Engineer: The target is an MmcQ/YjbR family DNA-binding protein from an Actinomycetota bacterium: MVSWSEVEGIIATFRTCVPVAGDRREWCVNKKAIAWDRPLSQRDLKALGDQAPRGEVMAVHLPDVMIRDAWVQTVPGPCFVSPHFANYPAVLVDLEKADLQLVTELLNESYEYLLTR

The starting design is a 65-residue minibinder: SRAGRILDELSAAMAQAEDLAELNEVVRRFRERYPEEFADSAFIDQALDIYVKFLMQILERQRAQ

Modelled complex:
Amino acid sequence: MVSWSEVEGIIATFRTCVPVAGDRREWCVNKKAIAWDRPLSQRDLKALGDQAPRGEVMAVHLPDVMIRDAWVQTVPGPCFVSPHFANYPAVLVDLEKADLQLVTELLNESYEYLLTR
Amino acid sequence: SRAGRILDELSAAMAQAEDLAELNEVVRRFRERYPEEFADSAFIDQALDIYVKFLMQILERQRAQ
Repeated sequence: MVSWSEVEGIIATFRTCVPVAGDRREWCVNKKAIAWDRPLSQRDLKALGDQAPRGEVMAVHLPDVMIRDAWVQTVPGPCFVSPHFANYPAVLVDLEKADLQLVTELLNESYEYLLTR
Repeated sequence: SRAGRILDELSAAMAQAEDLAELNEVVRRFRERYPEEFADSAFIDQALDIYVKFLMQILERQRAQ
């Protein structure tokens, strides 16, 4: 289980990562979203059924859809995708199932990618 | 086949990656060099299978410390 405070702690180590003003947590690097609070919609809940996460969901921007799918296949409990994200290069993370090492690795991956773009 | 040779090259390059940044640099380089293959869904499925194997190895190494 990973809290938003732990996410914020990791993000605070990134020199160029800044929060985006808004109703929900979002951070950017070079004006591109790295991660954001992404609650599941009713459409997401219908698509996922009984396996839908019950808690907090974070989206993390990744280099491409193939790499996103690799994370979903490698860590299928906490990492998932919904139909809305099928063609968008982001992974959804169930923060209840995730551990701090996974979230750190995903955020570092995204930061390194976005930092050089 | 051409696609098979490219997948063999991809696998060999990924095998040299020591971390995720290097692994993703291999993907970026091959996408740039072989854009037609990386637009093909069958090729992408095979590239994904190769990537997952090396991703798992890197994650396991990092966690085994």

How does it sit?

Analyst: Nothing here is measured; structures and binding effects alike are computed. The binder's fourth helix lies along the target helix running from Met66 to Thr74. Its second helix adds a hydrogen bond from Asn24 to the target's Glu109 and a salt bridge from Arg31 to the target's Asp64.

Engineer: The first round gives the binder leucine in place of Phe38 and histidine in place of Asp49, neither of which steadily touches the target. Is it expected to keep, gain or lose binding?

Analyst: Likely to lose a great deal. The new residues make no steady contact either, so the interface offers no explanation.

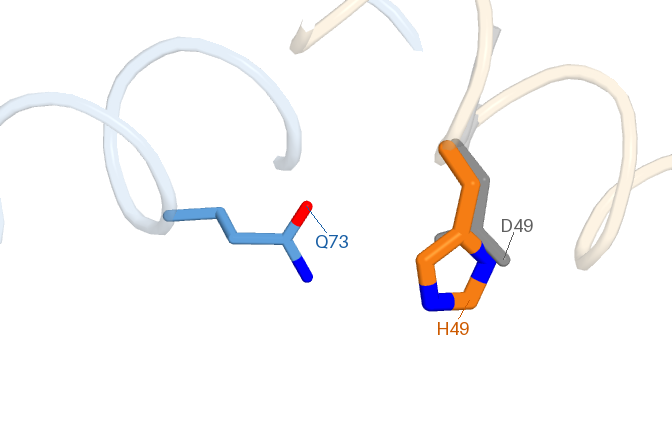
Histidine in place of Asp49 near the target's Gln73, with the old side chain gray, the new one orange and target residues blue. Each close-up shows one of several predicted models, with close polar atoms joined by dashes; a bond that most other predictions lack is treated as absent in the text.

Engineer: Val52 rests on the target's Ala70 and Gln73, and Leu55 on its Ala70, Trp71 and Thr74. Should I expect leucine in place of Val52 and isoleucine in place of Leu55 to boost binding?

Analyst: No, expect a steep decline, with no reliable docking predicted. Both stay hydrophobic, which suggests that shape matters here, though either could be responsible.

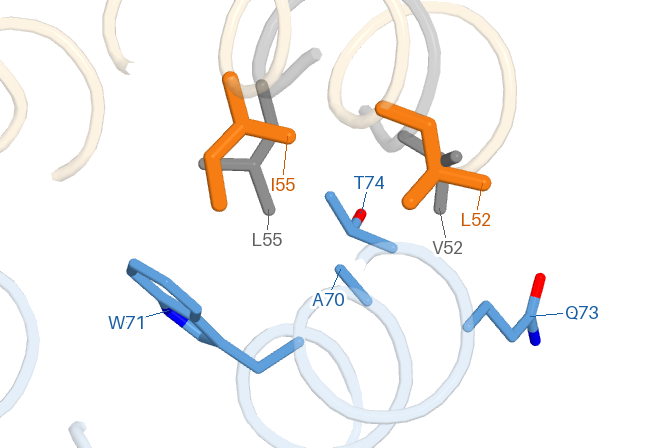
Leu52 and Ile55 with the target's Ala70, Trp71, Gln73 and Thr74.

Engineer: Ile44 leans on the target's Met66. Does the binder bind better with leucine in place of Ile44?

Analyst: No, the prediction is worse. Leucine only grazes Met66. Moving the branch one carbon away from the backbone probably spoils the fit.

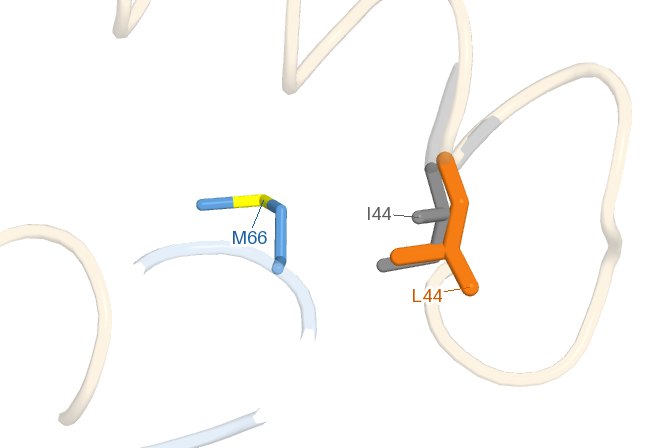
Leucine in place of Ile44, beside the target's Met66.

Engineer: Asn24 hydrogen-bonds to the target's Glu109, and Val27 touches its Met66. Might glutamine in place of Asn24 and phenylalanine in place of Val27 make this a weaker binder?

Analyst: Yes, it is predicted to be much weaker, and its placement is uncertain. The longer amide may overshoot its partner, or the ring may crowd Met66.

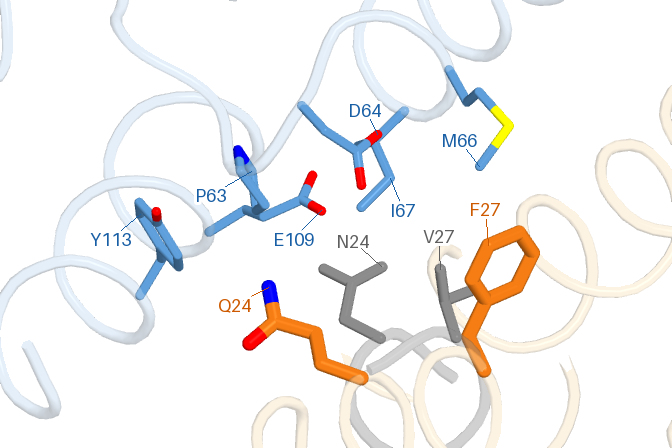
Gln24 and Phe27 near the target's Met66, Ile67 and Glu109.

Engineer: Leu20 lies against the target's Trp71, while Arg28 sits near its likewise positive Arg117. Will the target be bound less tightly with tyrosine in place of Leu20 and glutamine in place of Arg28?

Analyst: Yes, far less tightly in the prediction. Tyr20 meets the target's Glu109 instead of Trp71, Gln28 brushes its Tyr113, and the binder's Leu59 picks up its Glu105. Removing a repulsion ought to help, so the lost hydrophobic contact may contribute, but the changes can't be separated.

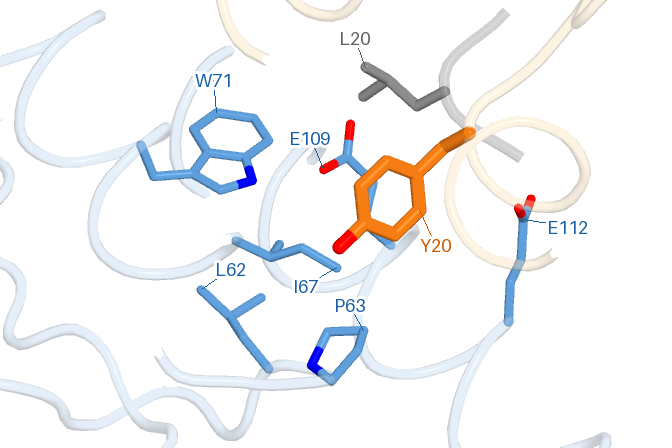
Tyrosine in place of Leu20, near the target's Ile67, Trp71 and Glu109.

Engineer: Take aspartate in place of Glu9, which has no steady target contact, and valine in place of Ile44, which touches the target's Met66. Is binding expected to hold, rise or fall?

Analyst: Likely to rise sharply, and this becomes the running best. Val44 still meets Met66, while Asp9 stays clear of the target. A smaller side chain branched near the backbone may let the helices settle closer, although Asp9 could share the credit.

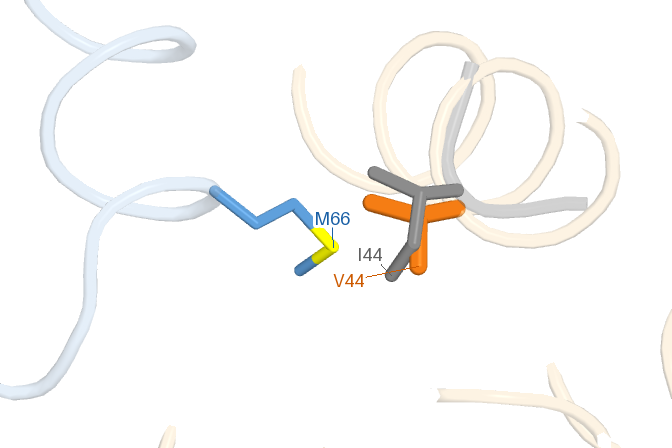
Valine in place of Ile44, beside the target's Met66.

Engineer: In that design, Phe38 skims the target's Met66 and Arg63 touches its Gln101. Should I expect a boost from isoleucine in place of both Phe38 and Arg63?

Analyst: No, expect a large decline and no dependable pose. Isoleucine lacks arginine's reach and charge toward that polar patch, and losing the Phe38 ring might disturb the binder's own packing.

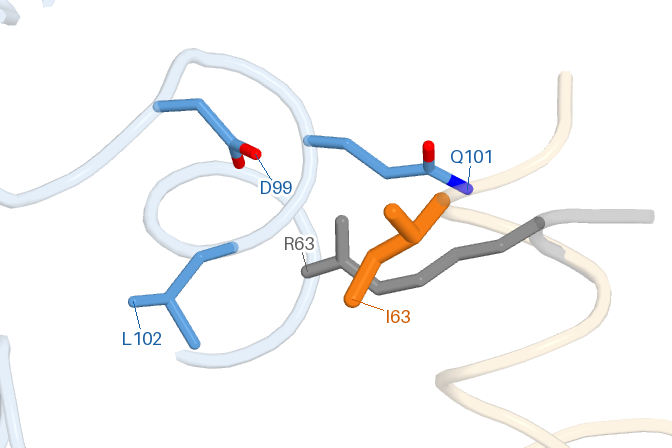
Isoleucine in place of Arg63, near the target's Asp99, Gln101 and Leu102.

Engineer: Leu48 covers the target's Met66, Asp69 and Ala70, and Leu55 its Ala70, Trp71 and Thr74. Is binding better with isoleucine in place of Leu48 and serine in place of Leu55?

Analyst: No, it is modelled as far worse, without a settled pose. Serine gives up most of a hydrophobic side chain, and isoleucine reshapes a central contact. Either could plausibly loosen the helix.

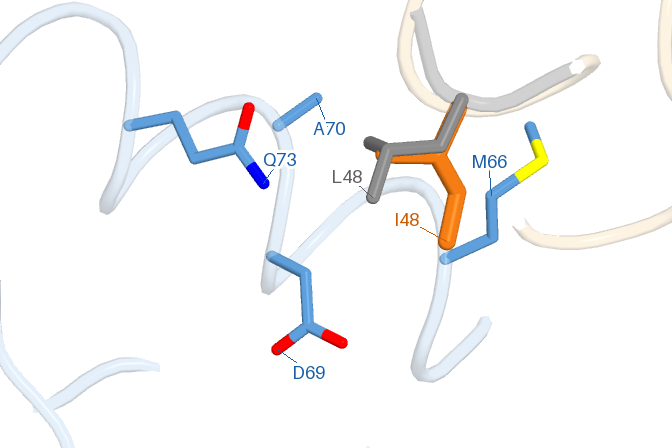
Isoleucine in place of Leu48, laid onto the earlier pose beside the target's Met66, Asp69, Ala70 and Gln73.

Engineer: Gln62 only just reaches the target's Gln101 and Glu105. Can you tell me whether arginine in place of Gln62 weakens binding?

Analyst: Not weaker, just about equivalent in the prediction, so Gln62 stays. Arginine forms a salt bridge with Glu105, but at an exposed edge, competition from water may cancel the benefit.

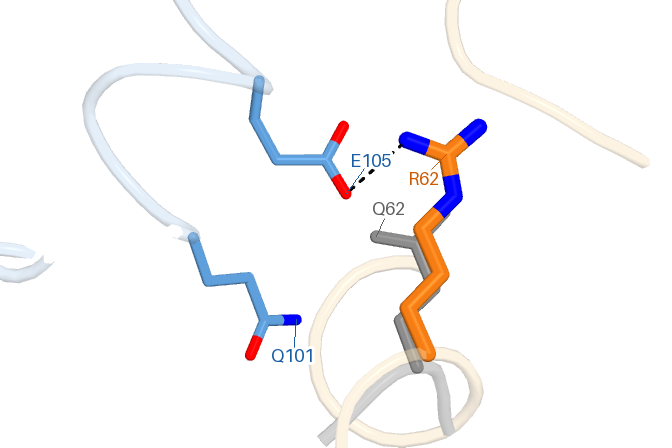
Arginine in place of Gln62, with the target's Gln101 and Glu105.

Engineer: Arg31 pairs with the target's Asp64, and Phe38 grazes its Met66. Will binding loosen with methionine in place of Arg31 and tyrosine in place of Phe38?

Analyst: Yes, a large loss is predicted, with no trustworthy pose. Methionine cannot make the salt bridge, a plausible cause, but tyrosine's added hydroxyl may also fit poorly.

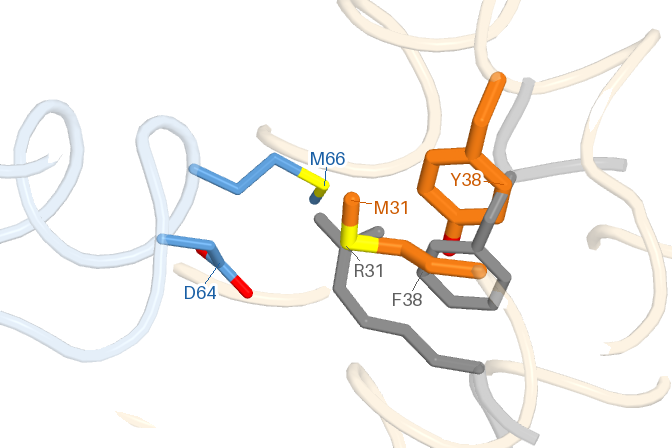
Met31 and Tyr38 with the target's Asp64 and Met66.

Engineer: Consider tyrosine in place of Leu55, which sits on the target's Ala70, Trp71 and Thr74, and lysine in place of Arg63, which touches its Gln101. Is binding likely to be kept, gained or lost?

Analyst: Likely lost, by a wide margin, and the docking becomes uncertain. Lysine preserves the charge, so I suspect the bulky, rigid ring, though this round doesn't isolate it.

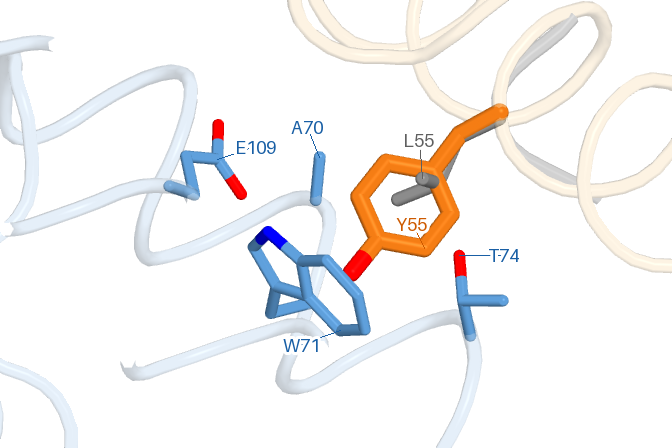
Tyrosine in place of Leu55, laid onto the earlier pose near the target's Ala70, Trp71, Thr74 and Glu109.

Engineer: Val27 touches the target's Met66, and Tyr51 spans its Met66, Ile67 and Ala70. Should phenylalanine in place of Val27 and valine in place of Tyr51 boost binding?

Analyst: No, expect a steep drop, with no clear placement. Moving the aromatic ring from one helix to the other apparently fails to rebuild the surface that holds Met66.

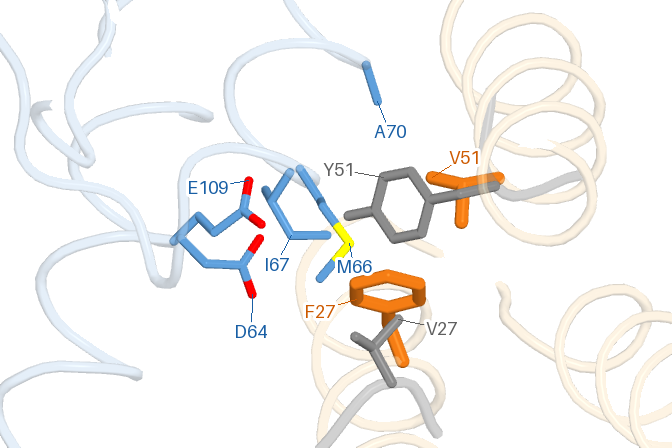
Phe27 and Val51 near the target's Met66, Ile67 and Ala70.

Engineer: Val52 touches the target's Ala70 and Gln73, while Phe54 has no steady target contact. Does it bind better with isoleucine in place of Val52 and tyrosine in place of Phe54?

Analyst: Yes, better by prediction, and both changes enter the running best. Ile52 keeps the same partners, Tyr54 stays off the target, and the binder's Leu20 loses the target's Trp71. Isoleucine may fill the space better while retaining valine's branching, but Tyr54 could also contribute.

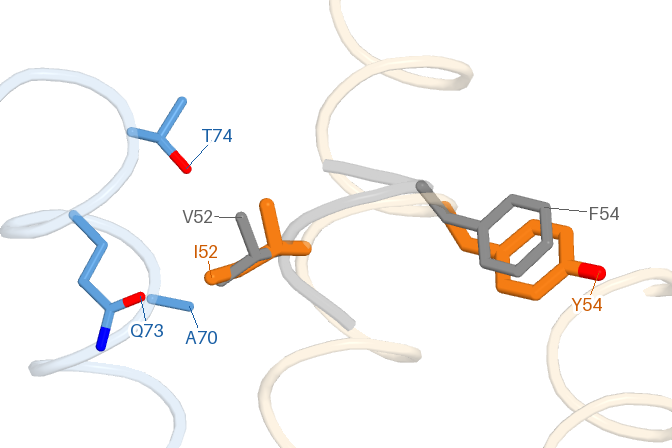
Ile52 and Tyr54 with the target's Ala70, Gln73 and Thr74.

Engineer: Asn24 now touches the target's Ile67 as well as bonding to its Glu109, and Tyr51 still spans its Met66, Ile67 and Ala70. Would phenylalanine in place of Asn24 and valine in place of Tyr51 make a weaker binder?

Analyst: Yes, much weaker as modelled. Phe24 touches Ile67, Trp71 and Glu109 but cannot form the hydrogen bond, and Val51 hardly reaches Met66 and Ala70. The binder's Val27 and Val44 also lose Met66. New contacts elsewhere, such as its Leu20 regaining Trp71, seem not to compensate.

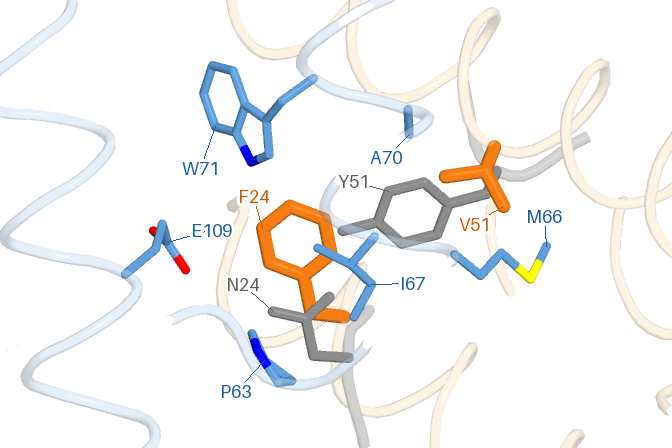
Phe24 and Val51 near the target's Met66, Ile67, Ala70, Trp71 and Glu109.

Engineer: Tyr51 has those same partners, and Leu55 currently rests on the target's Trp71. Will the target be held less tightly with glutamate in place of Tyr51 and arginine in place of Leu55?

Analyst: Yes, far less tightly, in a different predicted pose. Glu51 has no steady contact, while Arg55 bridges to the target's Glu26 and lies against its Trp36 and Tyr88. Burying charges on the original hydrophobic patch is probably too costly.

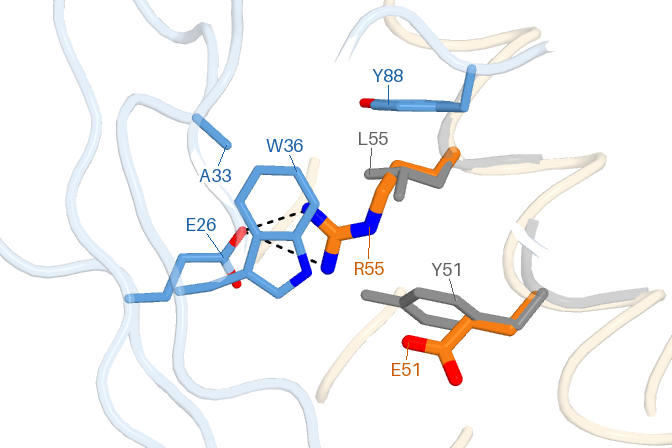
Glu51 and Arg55 near the target's Glu26, Trp36 and Tyr88, with the old binder laid onto the variant's pose.

Engineer: Glu25 brushes the target's Arg117, and Ile52 sits on its Ala70 and Gln73. With arginine in place of Glu25 and methionine in place of Ile52, is binding expected to hold, improve or suffer?

Analyst: Likely to suffer heavily. Met52 keeps both partners, Arg25 makes no steady contact, and nearby packing shifts, with the binder's Asn24 leaving the target's Ile67 and its Leu59 leaving Glu105. Lost branching or positive charge near Arg117 might matter, but the contacts don't settle it.

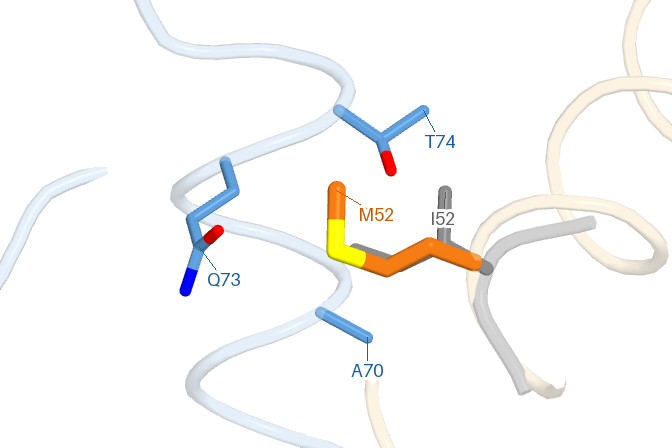
Methionine in place of Ile52, with the target's Ala70, Gln73 and Thr74.

Engineer: Val44 touches the target's Met66. Should I expect a boost from isoleucine in place of Val44 and glutamate in place of Gln57, which has no steady target contact?

Analyst: No, expect a large decline and an unreliable pose. Restoring isoleucine while Asp9 remains strengthens the case for valine, although the new charge at Glu57 clouds the comparison.

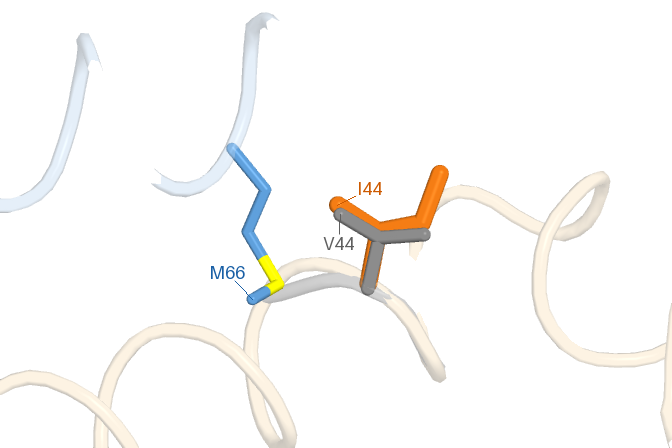
Isoleucine in place of Val44, laid onto the earlier pose beside the target's Met66.

Engineer: Leu55 rests on the target's Trp71. Does the binder do better with methionine in place of Leu55?

Analyst: Yes, better binding is predicted, and the change joins the running best. Met55 touches the target's Ala70 as well as Trp71, and the binder's Ile52 now reaches its Thr74. A flexible, unbranched hydrophobic chain probably follows this surface more closely.

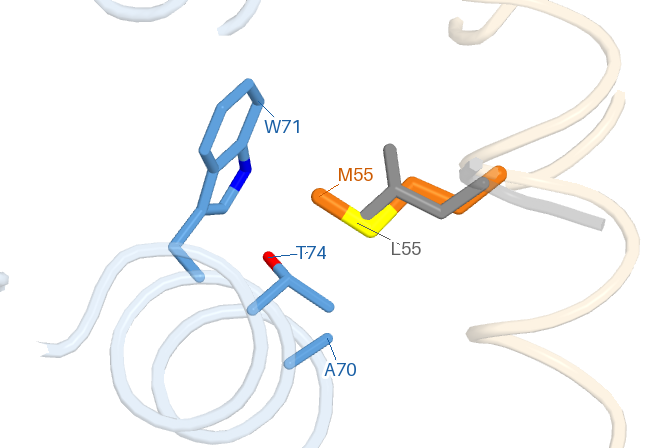
Methionine in place of Leu55, with the target's Ala70, Trp71 and Thr74.

Engineer: Which design is best overall, and what does this target want?

Analyst: The best carries Asp9, Val44, Ile52, Tyr54 and Met55, with a confidently modelled interface and far better predicted binding than the start: SRAGRILDDLSAAMAQAEDLAELNEVVRRFRERYPEEFADSAFVDQALDIYIKYMMQILERQRAQ

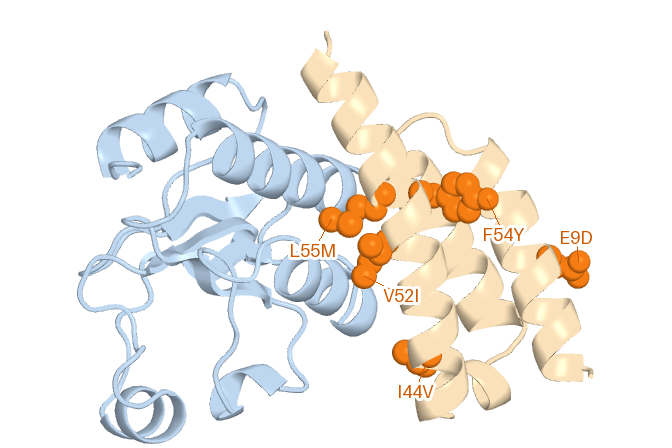
The whole final complex, with the target pale blue, the binder pale orange and side chains that differ from the start as orange spheres.

Analyst: The predictions favor a closely fitted hydrophobic face along the target's Met66, Ile67, Ala70 and Trp71. On the binder, that means small Val27 and Val44 against Met66, Leu48 and aromatic Tyr51 in the middle, branched Ile52 across Ala70, Gln73 and Thr74, and flexible Met55 on Ala70 and Trp71. The binder's Met56 and Leu59 extend that face.

Around it, they favor keeping polar partners: the binder's Asn24 for the target's Glu109, Arg31 for its Asp64, and Arg63 for its Gln101 and, now through a salt bridge, Glu105. An added bridge from position 62 brings no evident predicted gain.

They argue against leucine at 44, a large ring at 27, a small or charged residue at 51, and serine, isoleucine, tyrosine or arginine at 55. Most of those preferences come from paired changes and remain inferences; the firmest are methionine over leucine at 55 and avoiding leucine at 44.